# A nanobody against an XRE family regulator

The target is a transcriptional regulator of the XRE family, possibly a single domain of the full protein.

Target sequence: MDKDLAHRNILSRFYQALDDLIAKKIIRGVNTYCRLYGIDRRNLTKQREDLSRSIFDVSWLVPLVSVYNISATWLLTGTGEMYT

The binder is a 125-residue nanobody, numbered sequentially rather than by an antibody convention.

Starting sequence: QVQLVETGGGLVQTGGSLRLSCKASGRVSSTVYMGWFRQAPGKERDFVAKIIWLVGTTTYADSVKGRFTISRDNASNMVYLLMNNLKPEDTAVYYCAARRSAYDDGNSASEYDYWGQGTQVTVSS

This is the structural model for those sequences.
Amino acid sequence: MDKDLAHRNILSRFYQALDDLIAKKIIRGVNTYCRLYGIDRRNLTKQREDLSRSIFDVSWLVPLVSVYNISATWLLTGTGEMYT
Amino acid sequence: QVQLVETGGGLVQTGGSLRLSCKASGRVSSTVYMGWFRQAPGKERDFVAKIIWLVGTTTYADSVKGRFTISRDNASNMVYLLMNNLKPEDTAVYYCAARRSAYDDGNSASEYDYWGQGTQVTVSS
């Protein structure tokens, strides 16, 4: 497995899911997600600008799965549906 | 759908303590906030306290800060409100509430989706 490609693909799906939640008005915006879950907004933005960076914290994924019904399988592998 | 049932209300003297419990059932993991509100006769439901269900961060109304403590137990789907140094002004029906949306970040009762039936707290002078 190409570790750099897997890293970038997981992050791409993270941002896709976050954007979808915002578009559906489930969360107001990136600032809300960061504030609720203790994520540094600057780091989240910088990581988005260059998916190959290693600023990412795996804990950023947790609320998507446990609160917002994003599939952990889809998030990690890209298979199946985005929502459970 | 989340169902909420409050217990622990009662009559207590000024300066006393009381612990309210709220049992949550259904899709509890999908809630963003759990909270407590209170309503005196003829008044609106006023914010008391809230907790971010996943991470446990708490927020309190100024009138109860330092006297009340909200907590939760994710494993048992319980929310608690420990009320110390109770005053006659704290007399109200206390409601447990749950909110699924993170869209708004206010403390208004209108932002909460699910409500318990309420439990009466009466503080005698």

The site on the target combines a loop running from K25 to R28, a helical surface that includes R35, L36, Y37, P63 and V67, and the loop residues Y68 and N69. Initially, the binder's CDR1 and CDR2 cover the helical surface and reach N69, while CDR3 follows the K25 loop and forms salt bridges with R28 and R35.

All structures and outcomes here are computed at the interface, not measured. Each variant is built on and compared with the incumbent, the best design so far.

## The K25 loop and the helical surface

Taken alone, the Y103S variant is predicted to bind less tightly than the starting design. In CDR3, Y103 lies against the target's K25, I27 and R28, while its backbone hydrogen-bonds to I26 and R28. The serine variant cannot be placed reliably, which suggests that backbone bonding needs the support of a broad side chain.

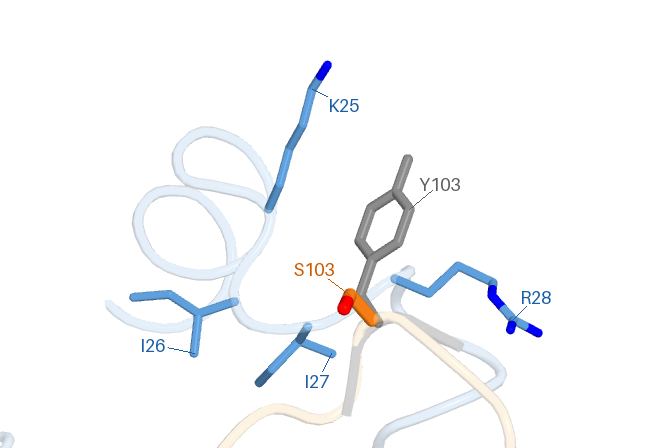
Y103S beside target residues K25 to R28, with the old side chain gray, the new one orange and the target's residues blue. Here and below, any dashes link polar atoms that lie close in one sampled model; a bond that most other predictions lack is treated as absent in the text.

With V32F, the binder is expected to bind far less readily. V32 of CDR1 nestles against the target's L36 and Y68, whereas the phenylalanine variant finds no dependable binding position. Both side chains are hydrophobic, so the likely difficulty is fitting a ring into a space suited to valine.

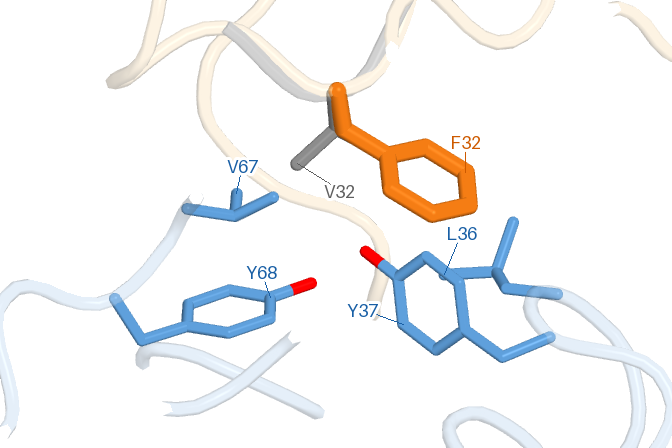
V32F laid onto the earlier design's pose, with target L36, Y37, V67 and Y68.

Once T31S and I52V are made, the binder is predicted to grip more tightly. Each mutation removes one carbon and preserves its contact: residue 31 skims the target's V67, and residue 52, in CDR2, rests on L36. In CDR3, S101 and A102 gain hydrogen bonds to the backbone of the target's I26 and R28, respectively, while D104 loses its salt bridge to R28. The binder may settle slightly differently, though neither mutation can be credited alone. This variant becomes the incumbent.

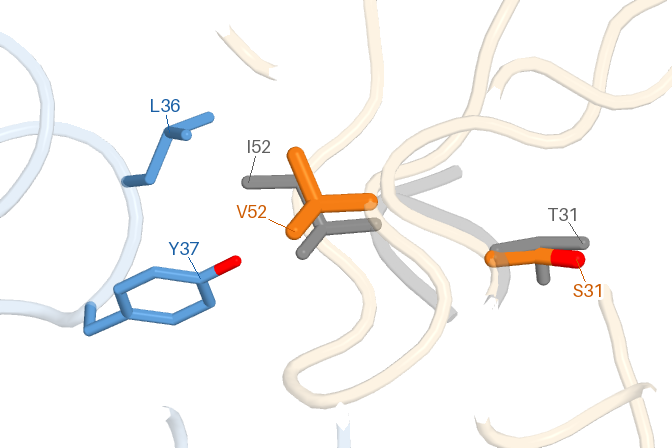
I52V and T31S, with target L36 and Y37.

The L54W variant's predicted binding parallels the incumbent's. L54 of CDR2 covers the target's Y37, P63 and V67; tryptophan keeps Y37 and P63 but exchanges V67 for V62. Binder V32 and V55 gain contact with L36, and R100 bonds to V67's backbone, but V32 leaves Y68, and S101 and A102 lose their bonds to I26. Gains and losses apparently cancel, and leucine stays.

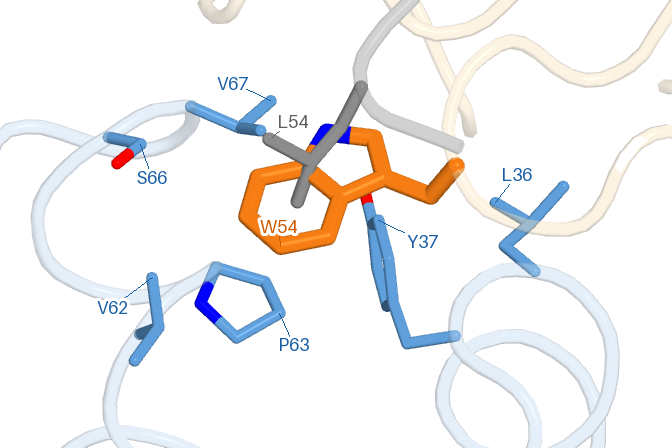
L54W among target L36, Y37, V62, P63, S66 and V67.

## CDR3 alongside I26

On its own, R100Y is predicted to tighten binding. The CDR3 arginine only grazes the target's I26, Y68 and N69, and tyrosine grazes just I26, so the contacts do not explain the gain. Removing a positive charge near a lysine- and arginine-bearing target loop may help. Y100 is carried forward.

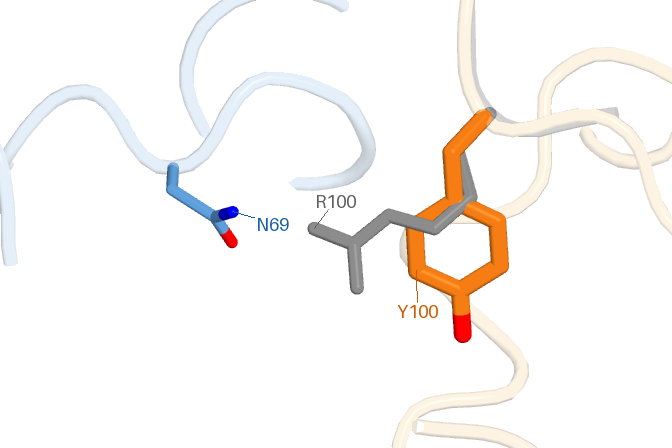
R100Y, with target N69.

Carrying Y100K and Y103F, the binder is expected to bind less readily. K100 restores the positive charge and makes no lasting contact. F103 keeps the packing against the target's K25 and R28 and the bond to I26, but its backbone bond to R28 disappears. Binder S30 gains contact with V67 and D105 a salt bridge with R35, evidently without compensating. Either mutation could be responsible, and both are dropped.

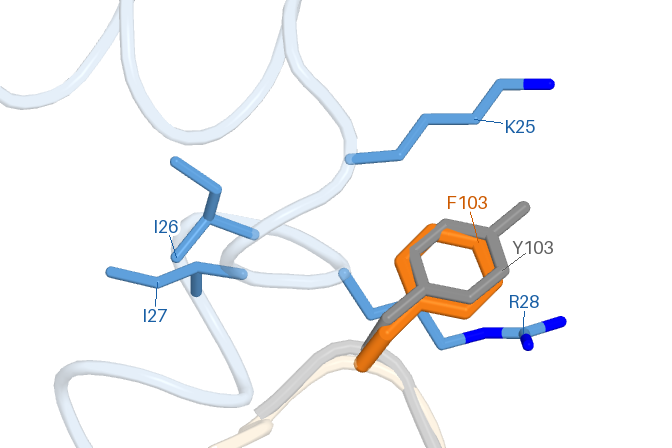
Y103F beside target K25, I26, I27 and R28.

After Y100F and Y103W, the modelled grip is about as tight as the incumbent's. F100 has no persistent partner on the target. W103 preserves tyrosine's packing and backbone bonds and also reaches the target's I27. A large aromatic side chain seems acceptable here, but the pair offers no advantage and is not kept.

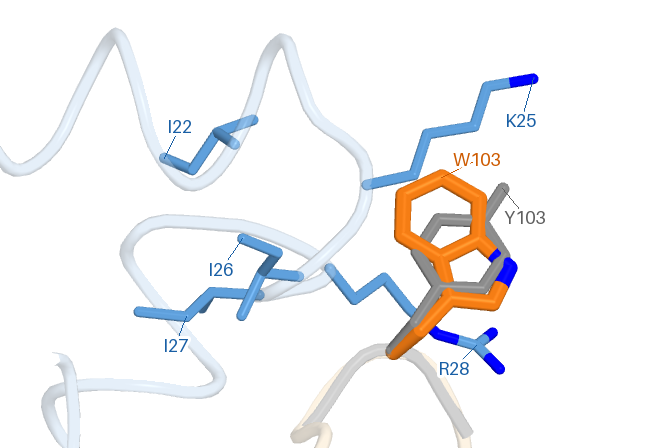
Y103W, with target I22 and K25 to R28.

Predicted binding of the variant combining V55I and Y103R falls far below the incumbent's. In CDR2, I55 rests on the target's Y37, which valine only brushed. R103 keeps only the backbone bond to I26, giving up K25 and R28. New contacts from binder V32 to L36 and D105 to R35 do not rescue it. A cation between two basic target residues is a plausible cause, although the mutations are not separated.

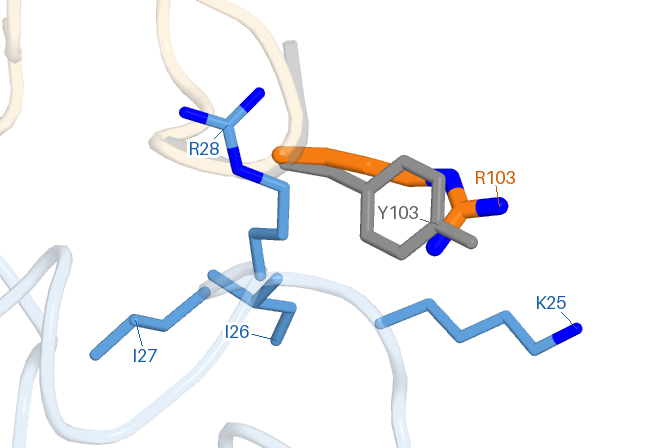
Y103R beside target K25, I26, I27 and R28.

## The L36 contact and the middle of CDR3

By itself, V52G is predicted to bind much less tightly than the incumbent. Glycine removes the side chain that meets the target's L36, and the complex has no reliable arrangement. Since isoleucine and valine both make this contact, the position probably needs some hydrophobic bulk; glycine may also loosen CDR2.

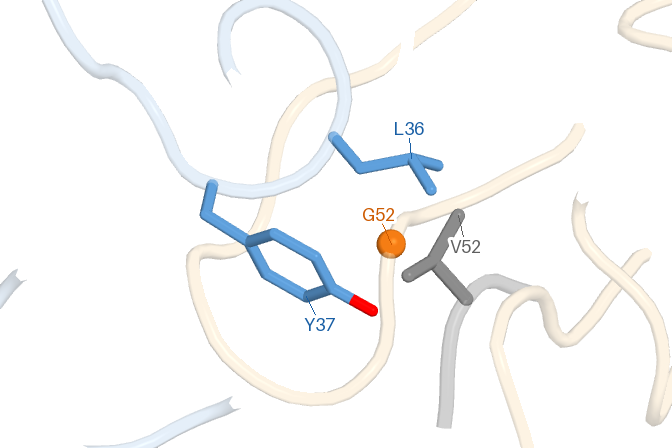
V52G, with target L36 and Y37.

With R99K and S101G, the binder is expected to bind more readily. Neither arginine nor lysine at 99 holds a target contact, and G101 merely brushes the target's I26, giving up serine's hydrogen bond to its backbone. The contacts do not account for the improvement, though glycine might let CDR3 adopt a more comfortable shape. Both mutations enter the incumbent.

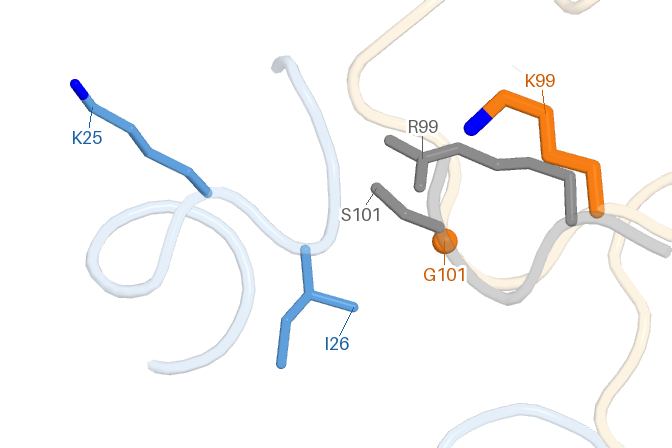
S101G and R99K, with target K25 and I26.

Once G101Y and D104I are introduced, the predicted grip is far looser. G101 and D104 sit lightly against the target's I26 and R28, respectively, and the variant has no trustworthy placement. Tyrosine may crowd the loop, or isoleucine may remove a useful negative charge near R28.

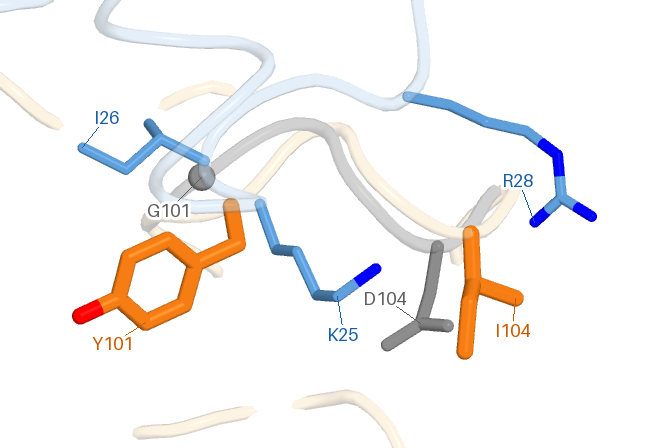
G101Y and D104I, with target K25, I26 and R28.

In predicted binding, the Y103D variant underperforms the incumbent. Aspartate keeps the backbone bond to the target's I26 but loses the packing on K25 and R28 and the bond to R28. Binder D105 gains a salt bridge with R28, yet charge complementarity appears a poor substitute for the ring's surface.

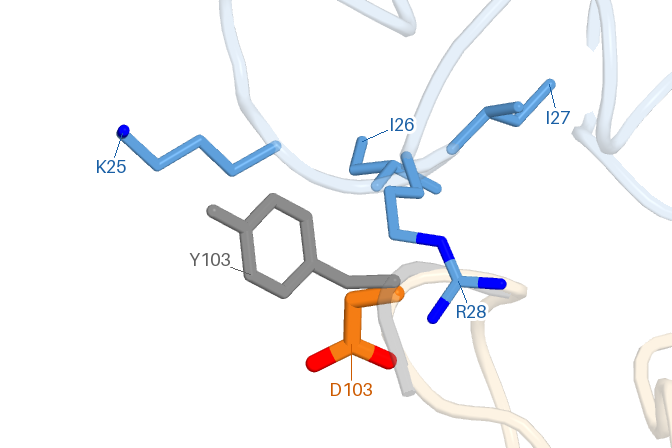
Y103D beside target K25, I26, I27 and R28.

Taken together, the reversions S31T and G101S are predicted to weaken binding. Residue 31 skims the target's V67 as before, and S101 recovers its hydrogen bond to the I26 backbone. An added hydrogen bond thus need not mean a better design. The result supports keeping S31 and G101 without showing which matters.

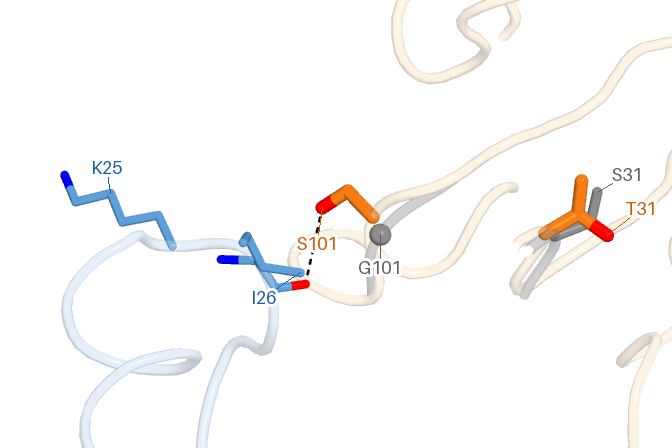
G101S and S31T, with target K25 and I26.

## The basic rim and the P63 patch

Bearing Y103H and D105Y, the binder is expected to bind far less readily. Its position on the target is uncertain, so no new contacts can be assigned. Histidine offers a smaller, more polar ring to the target's K25 and R28, while Y105 replaces a small acid near R35 with a bulky neutral group. Either could unsettle CDR3.

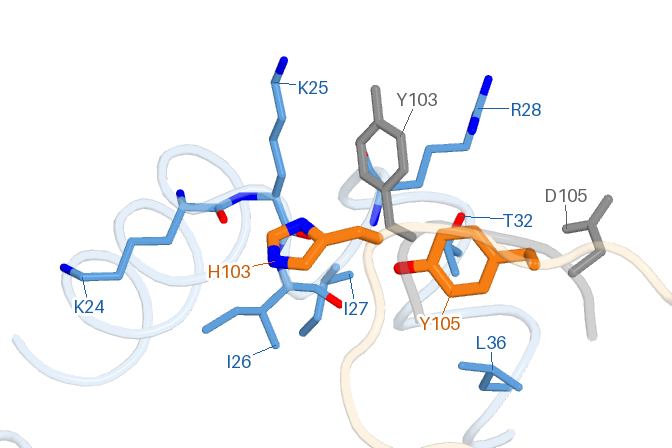
Y103H and D105Y laid onto the earlier design's pose, with target K24 to R28, T32 and L36.

Once L54M and G101P are in place, the modelled grip is much looser. No credible arrangement emerges. Methionine substitutes a flexible chain for the leucine on the target's Y37, P63 and V67, and proline constrains the backbone beside I26. Because position 54 has tolerated tryptophan, proline is the likelier culprit, though this remains an inference.

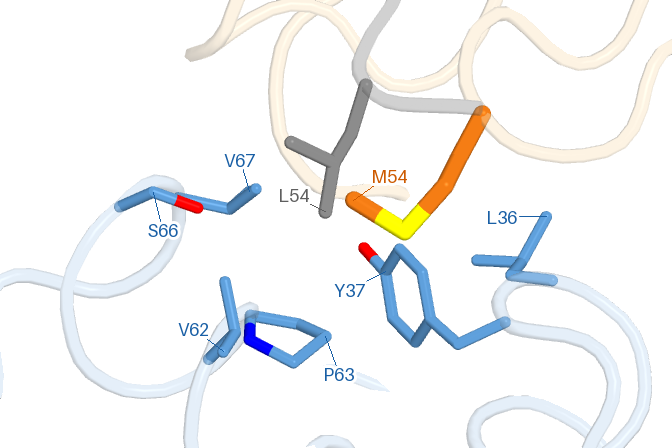
L54M among target L36, Y37, V62, P63, S66 and V67.

With D104E and D105E, predicted binding matches the incumbent's. The aspartates make only glancing contact with the target's R28 and R35, and the longer glutamates make none that persists. Close pairing with these arginines seems dispensable, although this variant leaves the role of the charge itself untested. The aspartates stay.

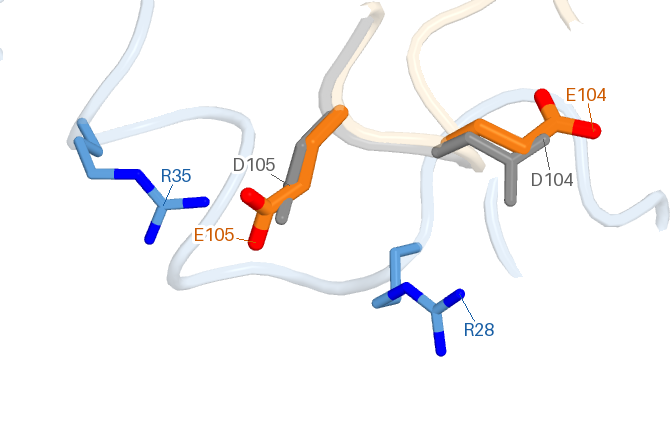
D104E and D105E, with target R28 and R35.

The variant combining S30V and L54W is predicted to bind far less tightly than the incumbent. V30 in CDR1, like serine, skirts the target's S66, V67 and N69. W54 retains leucine's partners and adds V62, binder V55 gains L36 and Y37, and binder S29 bonds to the backbone of S66. These richer contacts do not explain the loss. L54W alone made little difference earlier, which casts suspicion on valine at this partly polar edge, but CDR3 has changed since then.

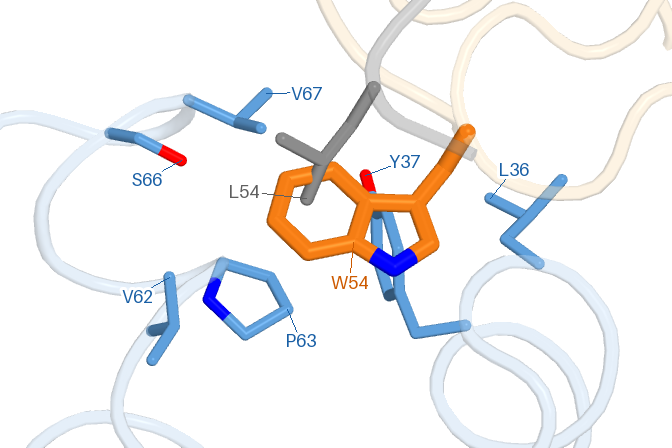
L54W, with target L36, Y37, V62, P63, S66 and V67.

## The interface as a whole

The best design carries T31S, I52V, R99K, R100Y and S101G. It is predicted to bind far better than the starting nanobody, and its interface is modelled with confidence.

Final sequence: QVQLVETGGGLVQTGGSLRLSCKASGRVSSSVYMGWFRQAPGKERDFVAKIVWLVGTTTYADSVKGRFTISRDNASNMVYLLMNNLKPEDTAVYYCAAKYGAYDDGNSASEYDYWGQGTQVTVSS

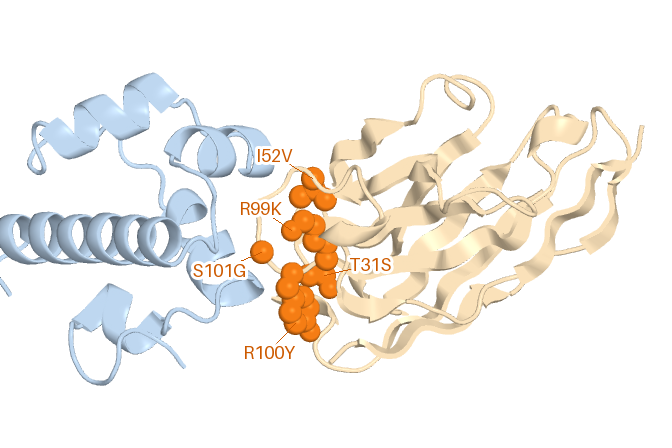
The final complex, with the target pale blue, the binder pale orange and side chains that differ from the start as orange spheres.

On the helical surface, the predictions favor closely fitted hydrophobic side chains. Binder V32, Y33 and V52 gather around the target's L36, and L54 covers Y37, P63 and V67, with binder R27 hydrogen-bonding to N69 nearby. Position 32 disfavors phenylalanine, position 52 disfavors glycine, and extra bulk at 54 brings no predicted benefit.

Along the target's K25 loop, they favor backbone hydrogen bonds from binder A102 and Y103, supported by a large aromatic side chain at 103. Tyrosine serves, and tryptophan appears tolerated, while small or charged replacements are best avoided. Tyrosine is preferred to arginine at 100, and the favored combination includes S31, K99 and G101. Bulky or rigid residues at 101, and uncharged ones at 104 and 105, fare poorly, though only in paired mutations. Across the site, the predictions favor preserving the central packing and backbone pairing over adding salt bridges at the rim.